# Mutating a minibinder against a DUF1508 protein

A tryptophan in a loop near the end of the chain, with a phenylalanine beside it, is the landmark of this binding site. The target is a DUF1508 domain-containing protein from Micromonosporaceae, and its partner is an 81-residue minibinder.

Target sequence: MIVWRLVASNNRVLGVSATGFPAVQDAITAIRTVRDGTSTASIEVLHVPDRDWTWRMHGGEGTVIAVSYRSYKRRIDCRRATERFAAAAPYAEVDPAVGRRGRFWSADQGVD

Starting binder: SEEEEEEEEGPVFELEFPKNEEGEEANREFEEAEEEFNRRNAEELRRLQEEARGMSPRERNRARFRYLMEFLRFYEERMRQ

Predicted structure:
Amino acid sequence: MIVWRLVASNNRVLGVSATGFPAVQDAITAIRTVRDGTSTASIEVLHVPDRDWTWRMHGGEGTVIAVSYRSYKRRIDCRRATERFAAAAPYAEVDPAVGRRGRFWSADQGVD
Amino acid sequence: SEEEEEEEEGPVFELEFPKNEEGEEANREFEEAEEEFNRRNAEELRRLQEEARGMSPRERNRARFRYLMEFLRFYEERMRQ
Repeated sequence: MIVWRLVASNNRVLGVSATGFPAVQDAITAIRTVRDGTSTASIEVLHVPDRDWTWRMHGGEGTVIAVSYRSYKRRIDCRRATERFAAAAPYAEVDPAVGRRGRFWSADQGVD
Repeated sequence: SEEEEEEEEGPVFELEFPKNEEGEEANREFEEAEEEFNRRNAEELRRLQEEARGMSPRERNRARFRYLMEFLRFYEERMRQ
């Protein structure tokens, strides 16, 4: 199963797909849903067992489509994490290639 | 560099394939397809990358996504065959 991750410029993981996908096309479709649906989606902050906080994002039919990558000790930190995710997702680049190649534009610019 | 260009790499959605033999093979197949697509469209890709030097980050993201969608259509057709 393939998953997506939203990664910030400082390499912090802002959020991840709630499920895995059998094909690349399914994962890309899910990314589009998150990118385009952030303004209409609900992002819920949850208190989980052991007093940690996590968040989850619901799609149009209530299905969980994104979740926090980590847990947070304080509710305010988790809430701020949802804000960082929501601010980044609509404008994030989609670059499914990973590893040796680097980012699509960065590889082109890495020559000086 | 002075900036080293790292400040211009905004947030990105990445895919992660399973870390097993099957997932590594799927990742390889995806990369090979992308390399072939880029070869077949080398002239257009070169022009796009040159134009991107004058684009804002938002414009580059739109251009990248448009190119990605063209690749995914190629990839889907390839997998169907």

All structures and outcomes here come from computational predictions of the interface, not from measurements.

At the start, the binder's two helices gather around that aromatic pair, target Phe104 and Trp105. A short binder strand pairs with the target backbone from Val3 to Val7 and sets binder Phe13 among target Trp4, Leu6 and Ile31. Every mutation below is in the binder, and each mutant is compared with the reference, the best design so far.

## F17L and R60Q

What follows from shrinking a loop aromatic and neutralizing a helix arginine?

Result: The mutant underperforms the starting design in silico. Binder Phe17 originally rests against target Ile2 and Val24, while binder Arg60 lies against target Trp105. The mutant cannot be placed reliably, so either change could be responsible.

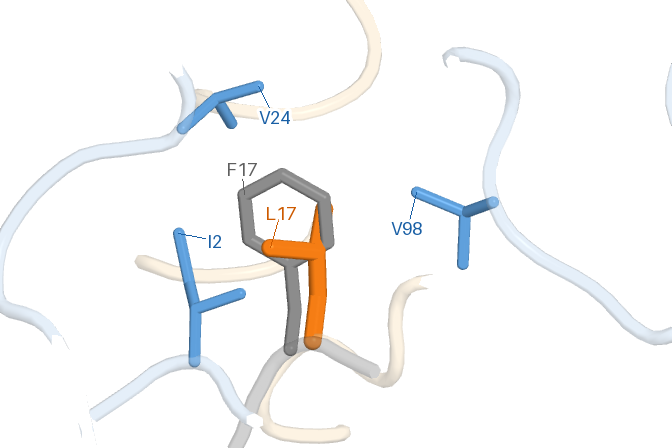
F17L near target Ile2, Val24 and Val98, with the old side chain gray, the new one orange and target residues blue. In every panel, a dashed line is a polar contact in that particular model; only those that persist from model to model count as bonds in the text.

## E16R and Q49L

How does a charge reversal in the strand fare alongside a helix leucine?

Result: It underperforms in silico. Binder Glu16 had formed a salt bridge with target Arg5, and binder Gln49 had touched target Trp105 and Asp108. Repulsion between arginines is a plausible cost, though the mutant's position is uncertain.

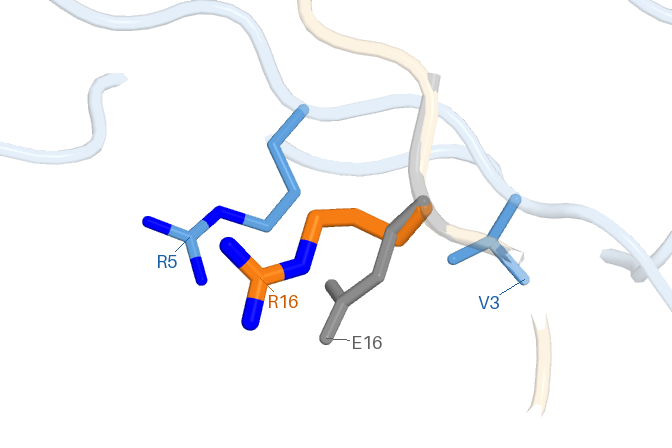
E16R beside target Val3 and Arg5.

## E14K and R53E

What if the strand gains a positive charge and the first helix a negative one?

Result: This pair also underperforms in silico, with no dependable pose. Binder Glu14 had paired with the backbone of target Arg5, whereas binder Arg53 had no lasting contact. Lysine may be unwelcome so near the target's arginine.

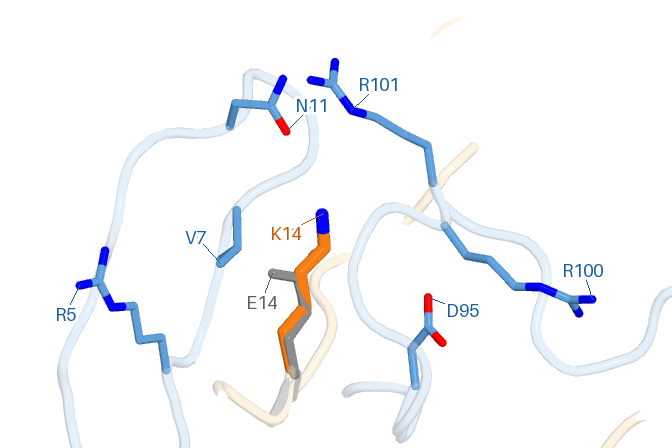
E14K with target Arg5, Val7, Asp95 and Arg100.

## G10D and P18F

What happens when the glycine and proline flanking the strand are replaced?

Result: The mutant underperforms by a wide margin in silico. Binder Gly10 had only grazed the target, while binder Pro18 had met target Met1 and Ile2. No clear pose emerges, but glycine and proline both favor unusual backbone shapes, which these loops may need.

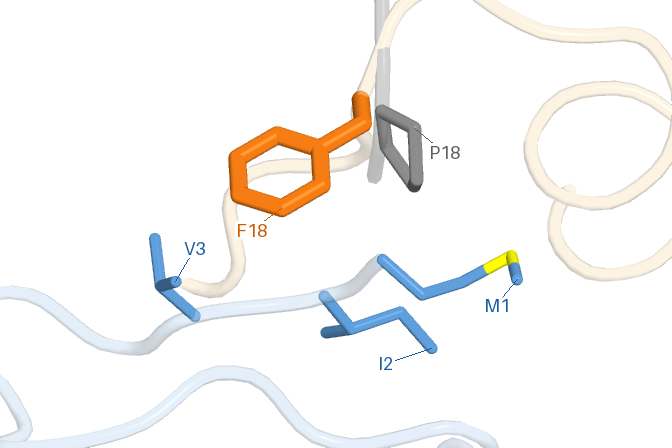
P18F beside target Met1, Ile2 and Val3.

## E16R and F30E

How does arginine at position 16 do when paired with an acid at position 30?

Result: In silico, the combination underperforms. Its placement is unresolved, but it removes both the acidic partner of target Arg5 and the ring covering target Val24 and Pro96. A charge probably suits that nonpolar patch poorly.

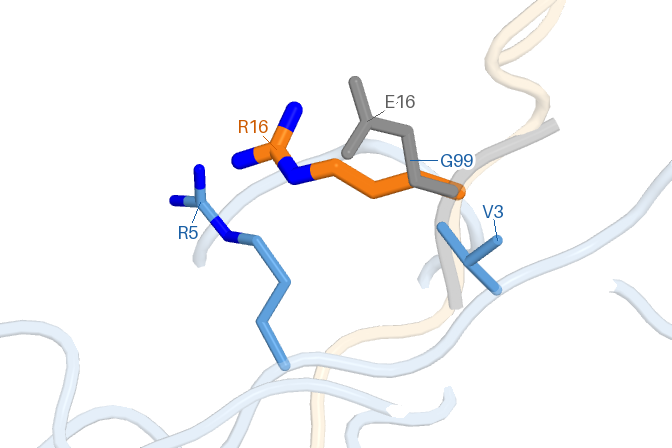
E16R with target Val3, Arg5 and Gly99.

## E14F and E34S

What comes of trading two glutamates for phenylalanine and serine?

Result: The mutant outperforms the starting design in silico and becomes the reference. Binder Phe14 keeps the backbone hydrogen bond to target Arg5 and the contact with Val7. Binder Ser34 meets target Phe104, whereas the glutamate had hardly reached the target.

Elsewhere, binder Glu31 gains a salt bridge to target Arg103, while binder Leu48 and Gln49 leave target Trp105. A ring may suit target Val7 better than a charge does, but neither mutation can be credited alone.

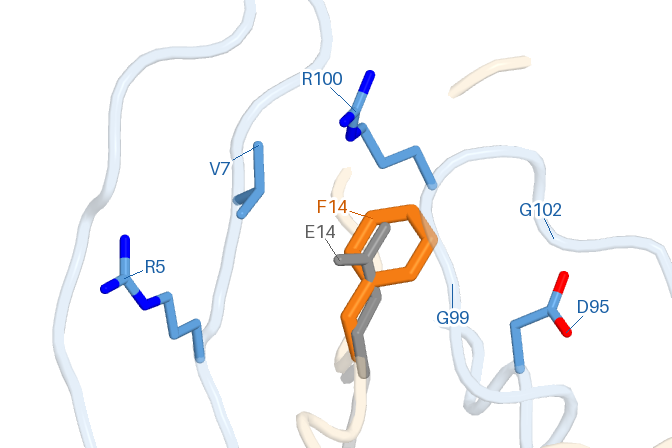
E14F among target Arg5, Val7, Asp95 and Arg100.

## F30Y and E31I

Does it matter if the ring at position 30 gains a hydroxyl and its neighbor loses its charge?

Result: The mutant roughly matches the reference in silico and is not kept. Binder Tyr30 still covers target Val24 and Pro96 and adds a hydrogen bond to the latter's backbone. Binder Ile31 gives up the salt bridge to target Arg103, so gain and loss may cancel.

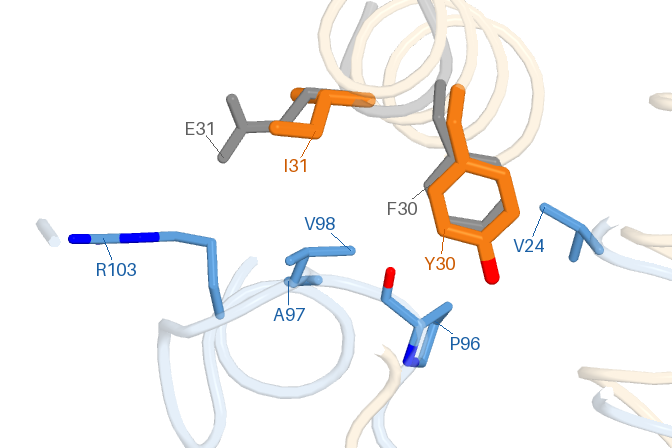
F30Y and E31I near target Val24, Pro96 and Arg103.

## R58E

What does a lone charge reversal in the second helix do?

Result: Performance is about level in silico, and the reference stays. Either side chain merely brushes target Tyr91, suggesting a tolerant position at the rim. The salt bridge from binder Glu31 to target Arg103 disappears without evident cost.

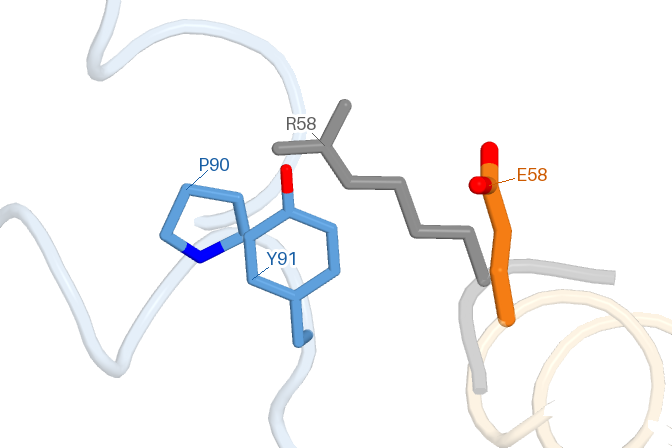
R58E beside target Pro90 and Tyr91.

## F17L and N61Y

What if the loop loses a ring while the second helix gains one?

Result: The mutant underperforms in silico. Binder Leu17 retains target Ile2 and Val98 but no longer reaches Val24. Binder Tyr61 lies against target Arg35, Ala92 and Glu93, giving up asparagine's hydrogen bonds to the backbone of target Tyr91 and Ala92. Either loss could matter.

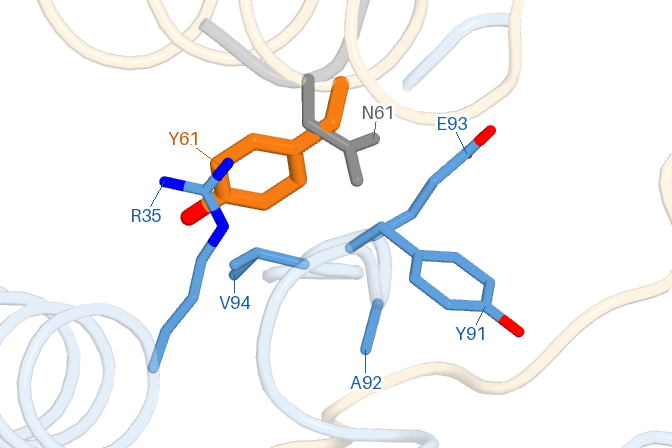
N61Y among target Arg35, Tyr91, Ala92 and Glu93.

## V12S and R64K

How do a small polar strand residue and a swap of basic side chains fare together?

Result: They outperform the reference in silico, and both are carried forward. Binder Ser12 keeps the backbone bond to target Val7 but sheds valine's contacts with target Glu93 and Asp95; binder Phe14 now reaches that aspartate. Binder Lys64, like the arginine, pairs with target Glu93 and touches Trp105. Serine may suit the acidic surroundings better, though the contacts offer no clear explanation.

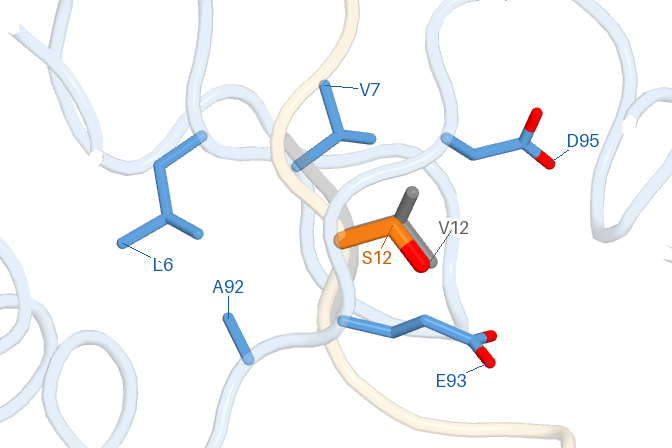
V12S near target Val7, Glu93 and Asp95.

## E5M and F17T

What is the effect of methionine near the binder's start and threonine at position 17?

Result: Together they underperform in silico. Position 5 has no stable contact in either form. Binder Thr17 holds on to target Val98 but loses Ile2 and Val24, suggesting that it is too small to span this hydrophobic surface.

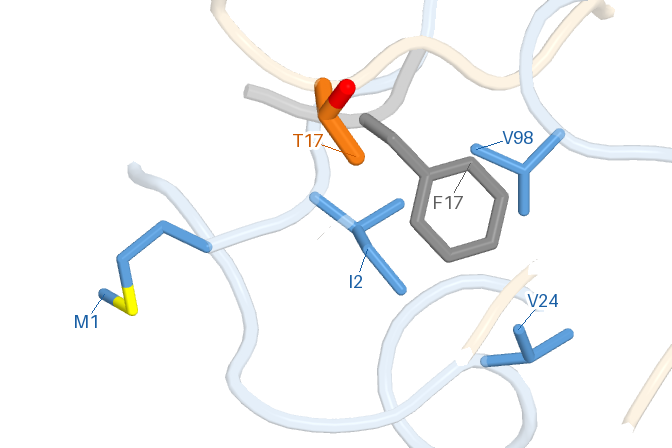
F17T with target Ile2, Val24 and Val98.

## F14Y and Y67R

What happens if the strand acquires a tyrosine and the second helix trades one for arginine?

Result: This mutant underperforms in silico. Binder Tyr14 preserves the earlier contacts and adds target Gly99 and Arg100. However, binder Arg67 only skims target Phe104, where tyrosine had pressed against both Phe104 and Trp105. The lost aromatic packing may outweigh the additions.

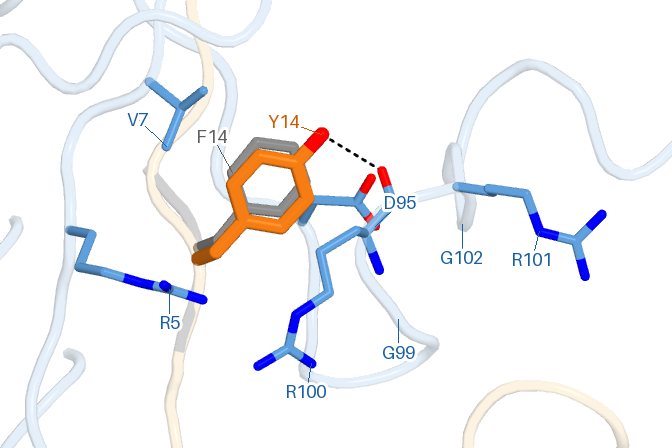
F14Y among target Arg5, Val7, Asp95, Gly99 and Arg100.

## F30I and F71L

How do aliphatic side chains compare with two helix phenylalanines?

Result: They underperform in silico. Binder Ile30 touches target Pro96 but loses Val24, while binder Leu71 still meets target Phe104. The shorter reach at position 30 is a possible cause, although the mutations are not separated.

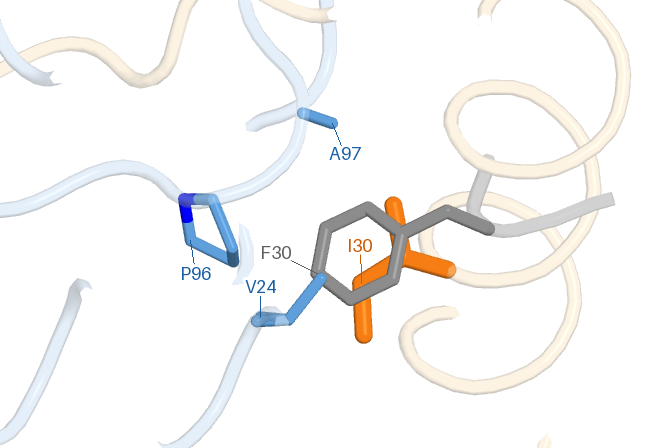
F30I beside target Val24, Pro96 and Ala97.

## M69Q

What does exchanging a methionine for a polar residue of similar length do?

Result: The mutant far outperforms the reference in silico and takes its place. Binder Met69 had scarcely touched target Ile28; Gln69 lies against target Glu93, and the whole binder shifts. Binder Glu9 now meets target Arg103 and hydrogen-bonds to the backbone of target Phe104, despite nearing the like charge of target Asp95. Binder Pro11 loses its backbone bond to target Glu93.

This single mutation earns the credit, but the benefit may come through the new pose as much as through glutamine's own contact.

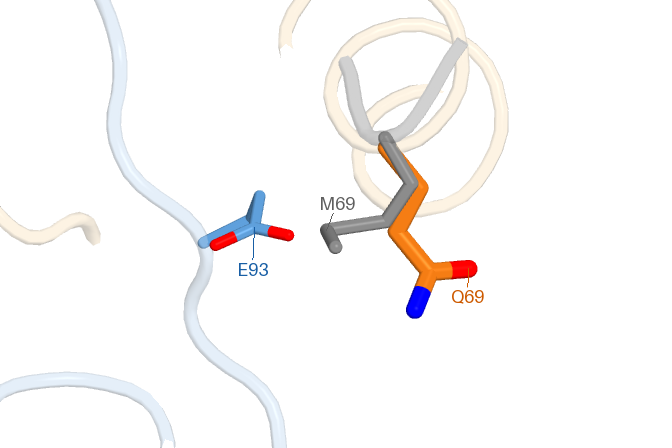
M69Q beside target Glu93, with the old binder superimposed on the new pose.

## S34D and F65Y

What follows from adding an acid to the first helix and a hydroxyl to the second?

Result: The mutant underperforms heavily in silico. Binder Asp34 nearly loses serine's contact with target Pro96. Binder Tyr65 hydrogen-bonds to target Arg32, leaving phenylalanine's seat on target Arg35, Tyr91, Ala92 and Glu93. The pose moves and binder Glu9 releases target Arg103 and Phe104, which the new bonds apparently cannot offset.

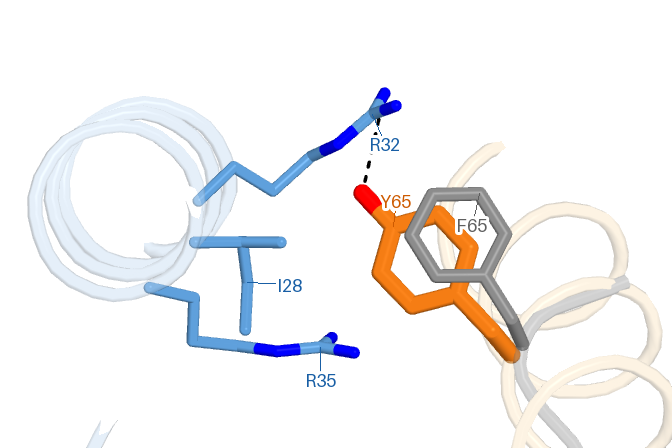
F65Y near target Ile28, Arg32 and Arg35, with the old binder overlaid on the new pose.

## Q49L and Q69L

What if two glutamines become leucines?

Result: In silico, the pair underperforms by a large margin. Binder Leu49 hardly reaches target Trp105, and binder Leu69 loses target Glu93. Again the binder shifts and its Glu9 leaves target Arg103 and Phe104. Taken with the methionine comparison, this suggests that position 69 prefers a polar side chain.

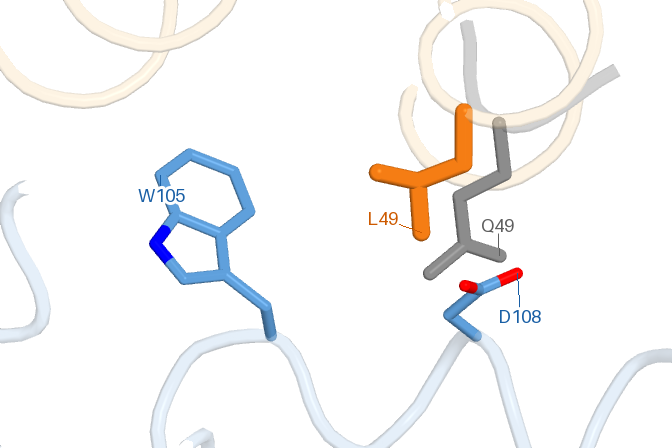
Q49L near target Trp105 and Asp108, with the old binder overlaid on the new pose.

## L15F and P18L

How does a ring at position 15 fare with leucine replacing the loop proline?

Result: The mutant greatly underperforms in silico and has no trustworthy pose. Binder Leu15 had fitted against target Val24 and Val94, and binder Pro18 against target Met1 and Ile2. Crowding at the strand or a looser loop could explain it.

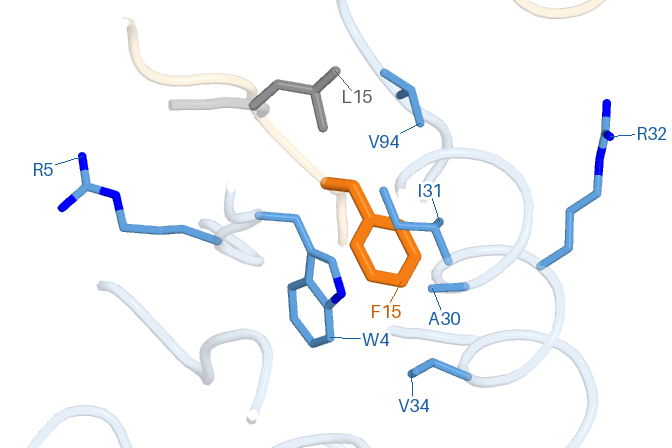
L15F near target Trp4, Ile31 and Val94, with the mutant placed on the reference's pose.

## L72A

What does trimming a helix leucine to alanine change?

Result: The mutant is on a par with the reference in silico and is not adopted. Binder Leu72 had contacted target Ile28, Glu93 and Val94, which alanine only grazes. That packing seems dispensable, or is perhaps balanced by a new hydrogen bond from binder Ser12 to target Asp95.

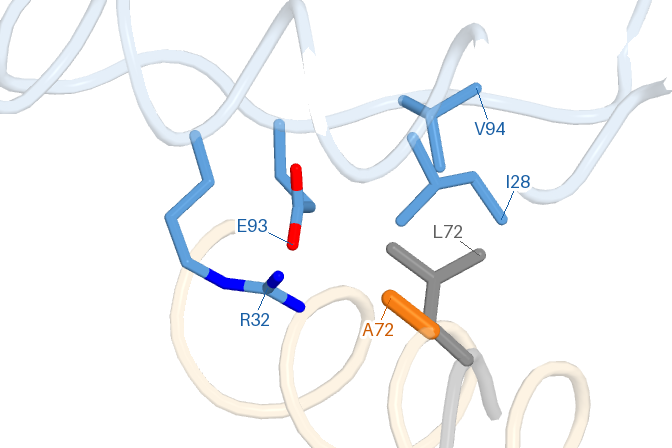
L72A with target Ile28, Arg32, Glu93 and Val94.

## L15W and A26F

What happens when both the strand and the first helix receive large aromatics?

Result: The mutant underperforms sharply in silico. Binder Trp15 keeps leucine's partners and adds target Ile2, Ile28 and Pro96, while binder Phe26 finds no steady partner. The pose changes, and binder Glu9 loses target Arg103 and Phe104. The added bulk may buy local contact at the expense of overall fit.

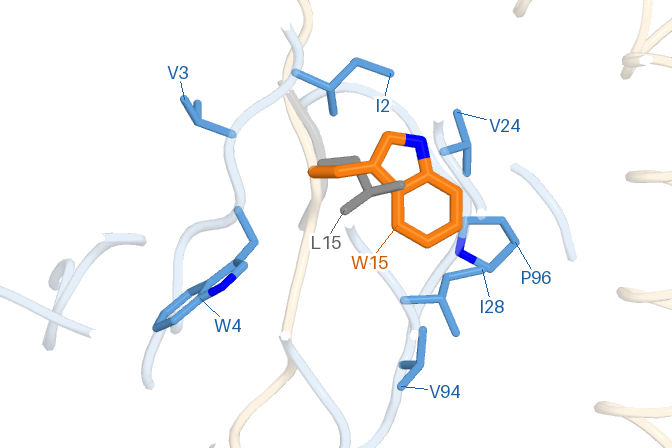
L15W among target Ile2, Val24, Ile28, Val94 and Pro96.

## What this target wants from a binder

The best design is the M69Q mutant, which also carries V12S, E14F, E34S and R64K. It far outperforms the starting design in silico.

Final binder: SEEEEEEEEGPSFFLEFPKNEEGEEANREFEEASEEFNRRNAEELRRLQEEARGMSPRERNRAKFRYLQEFLRFYEERMRQ

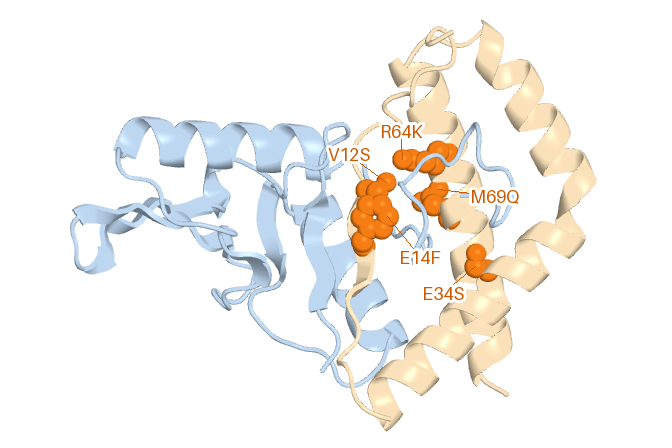
The final complex, with the target pale blue, the binder pale orange and side chains that differ from the start as orange spheres.

The predictions favor a binder strand paired with target Val3, Arg5 and Val7. Along it, the binder has a small Ser12, an aromatic Phe14, a moderately sized Leu15 and an acidic Glu16 facing target Arg5. Binder Phe13 fills a hydrophobic pocket, though no mutant tests it.

Around the strand, they favor binder Phe17 and Pro18 over target Ile2, and a ring at position 30 spanning target Val24 and Pro96. Binder Ser34 also meets that proline, while binder Lys64 and Tyr67 engage the target's aromatic loop. Binder Phe65 and Gln69 lie against target Glu93, and the glutamine has the clearest support, since most other preferences rest on paired mutations. Binder positions 58 and 72 tolerate the changes tried.

The predictions argue against positive charge near target Arg5, extra bulk at binder position 15, replacement of binder Pro18, and loss of the rings at positions 17, 30 and 67. They also disfavor changes that pull binder Glu9 away from target Arg103 and Phe104, even when new contacts form elsewhere.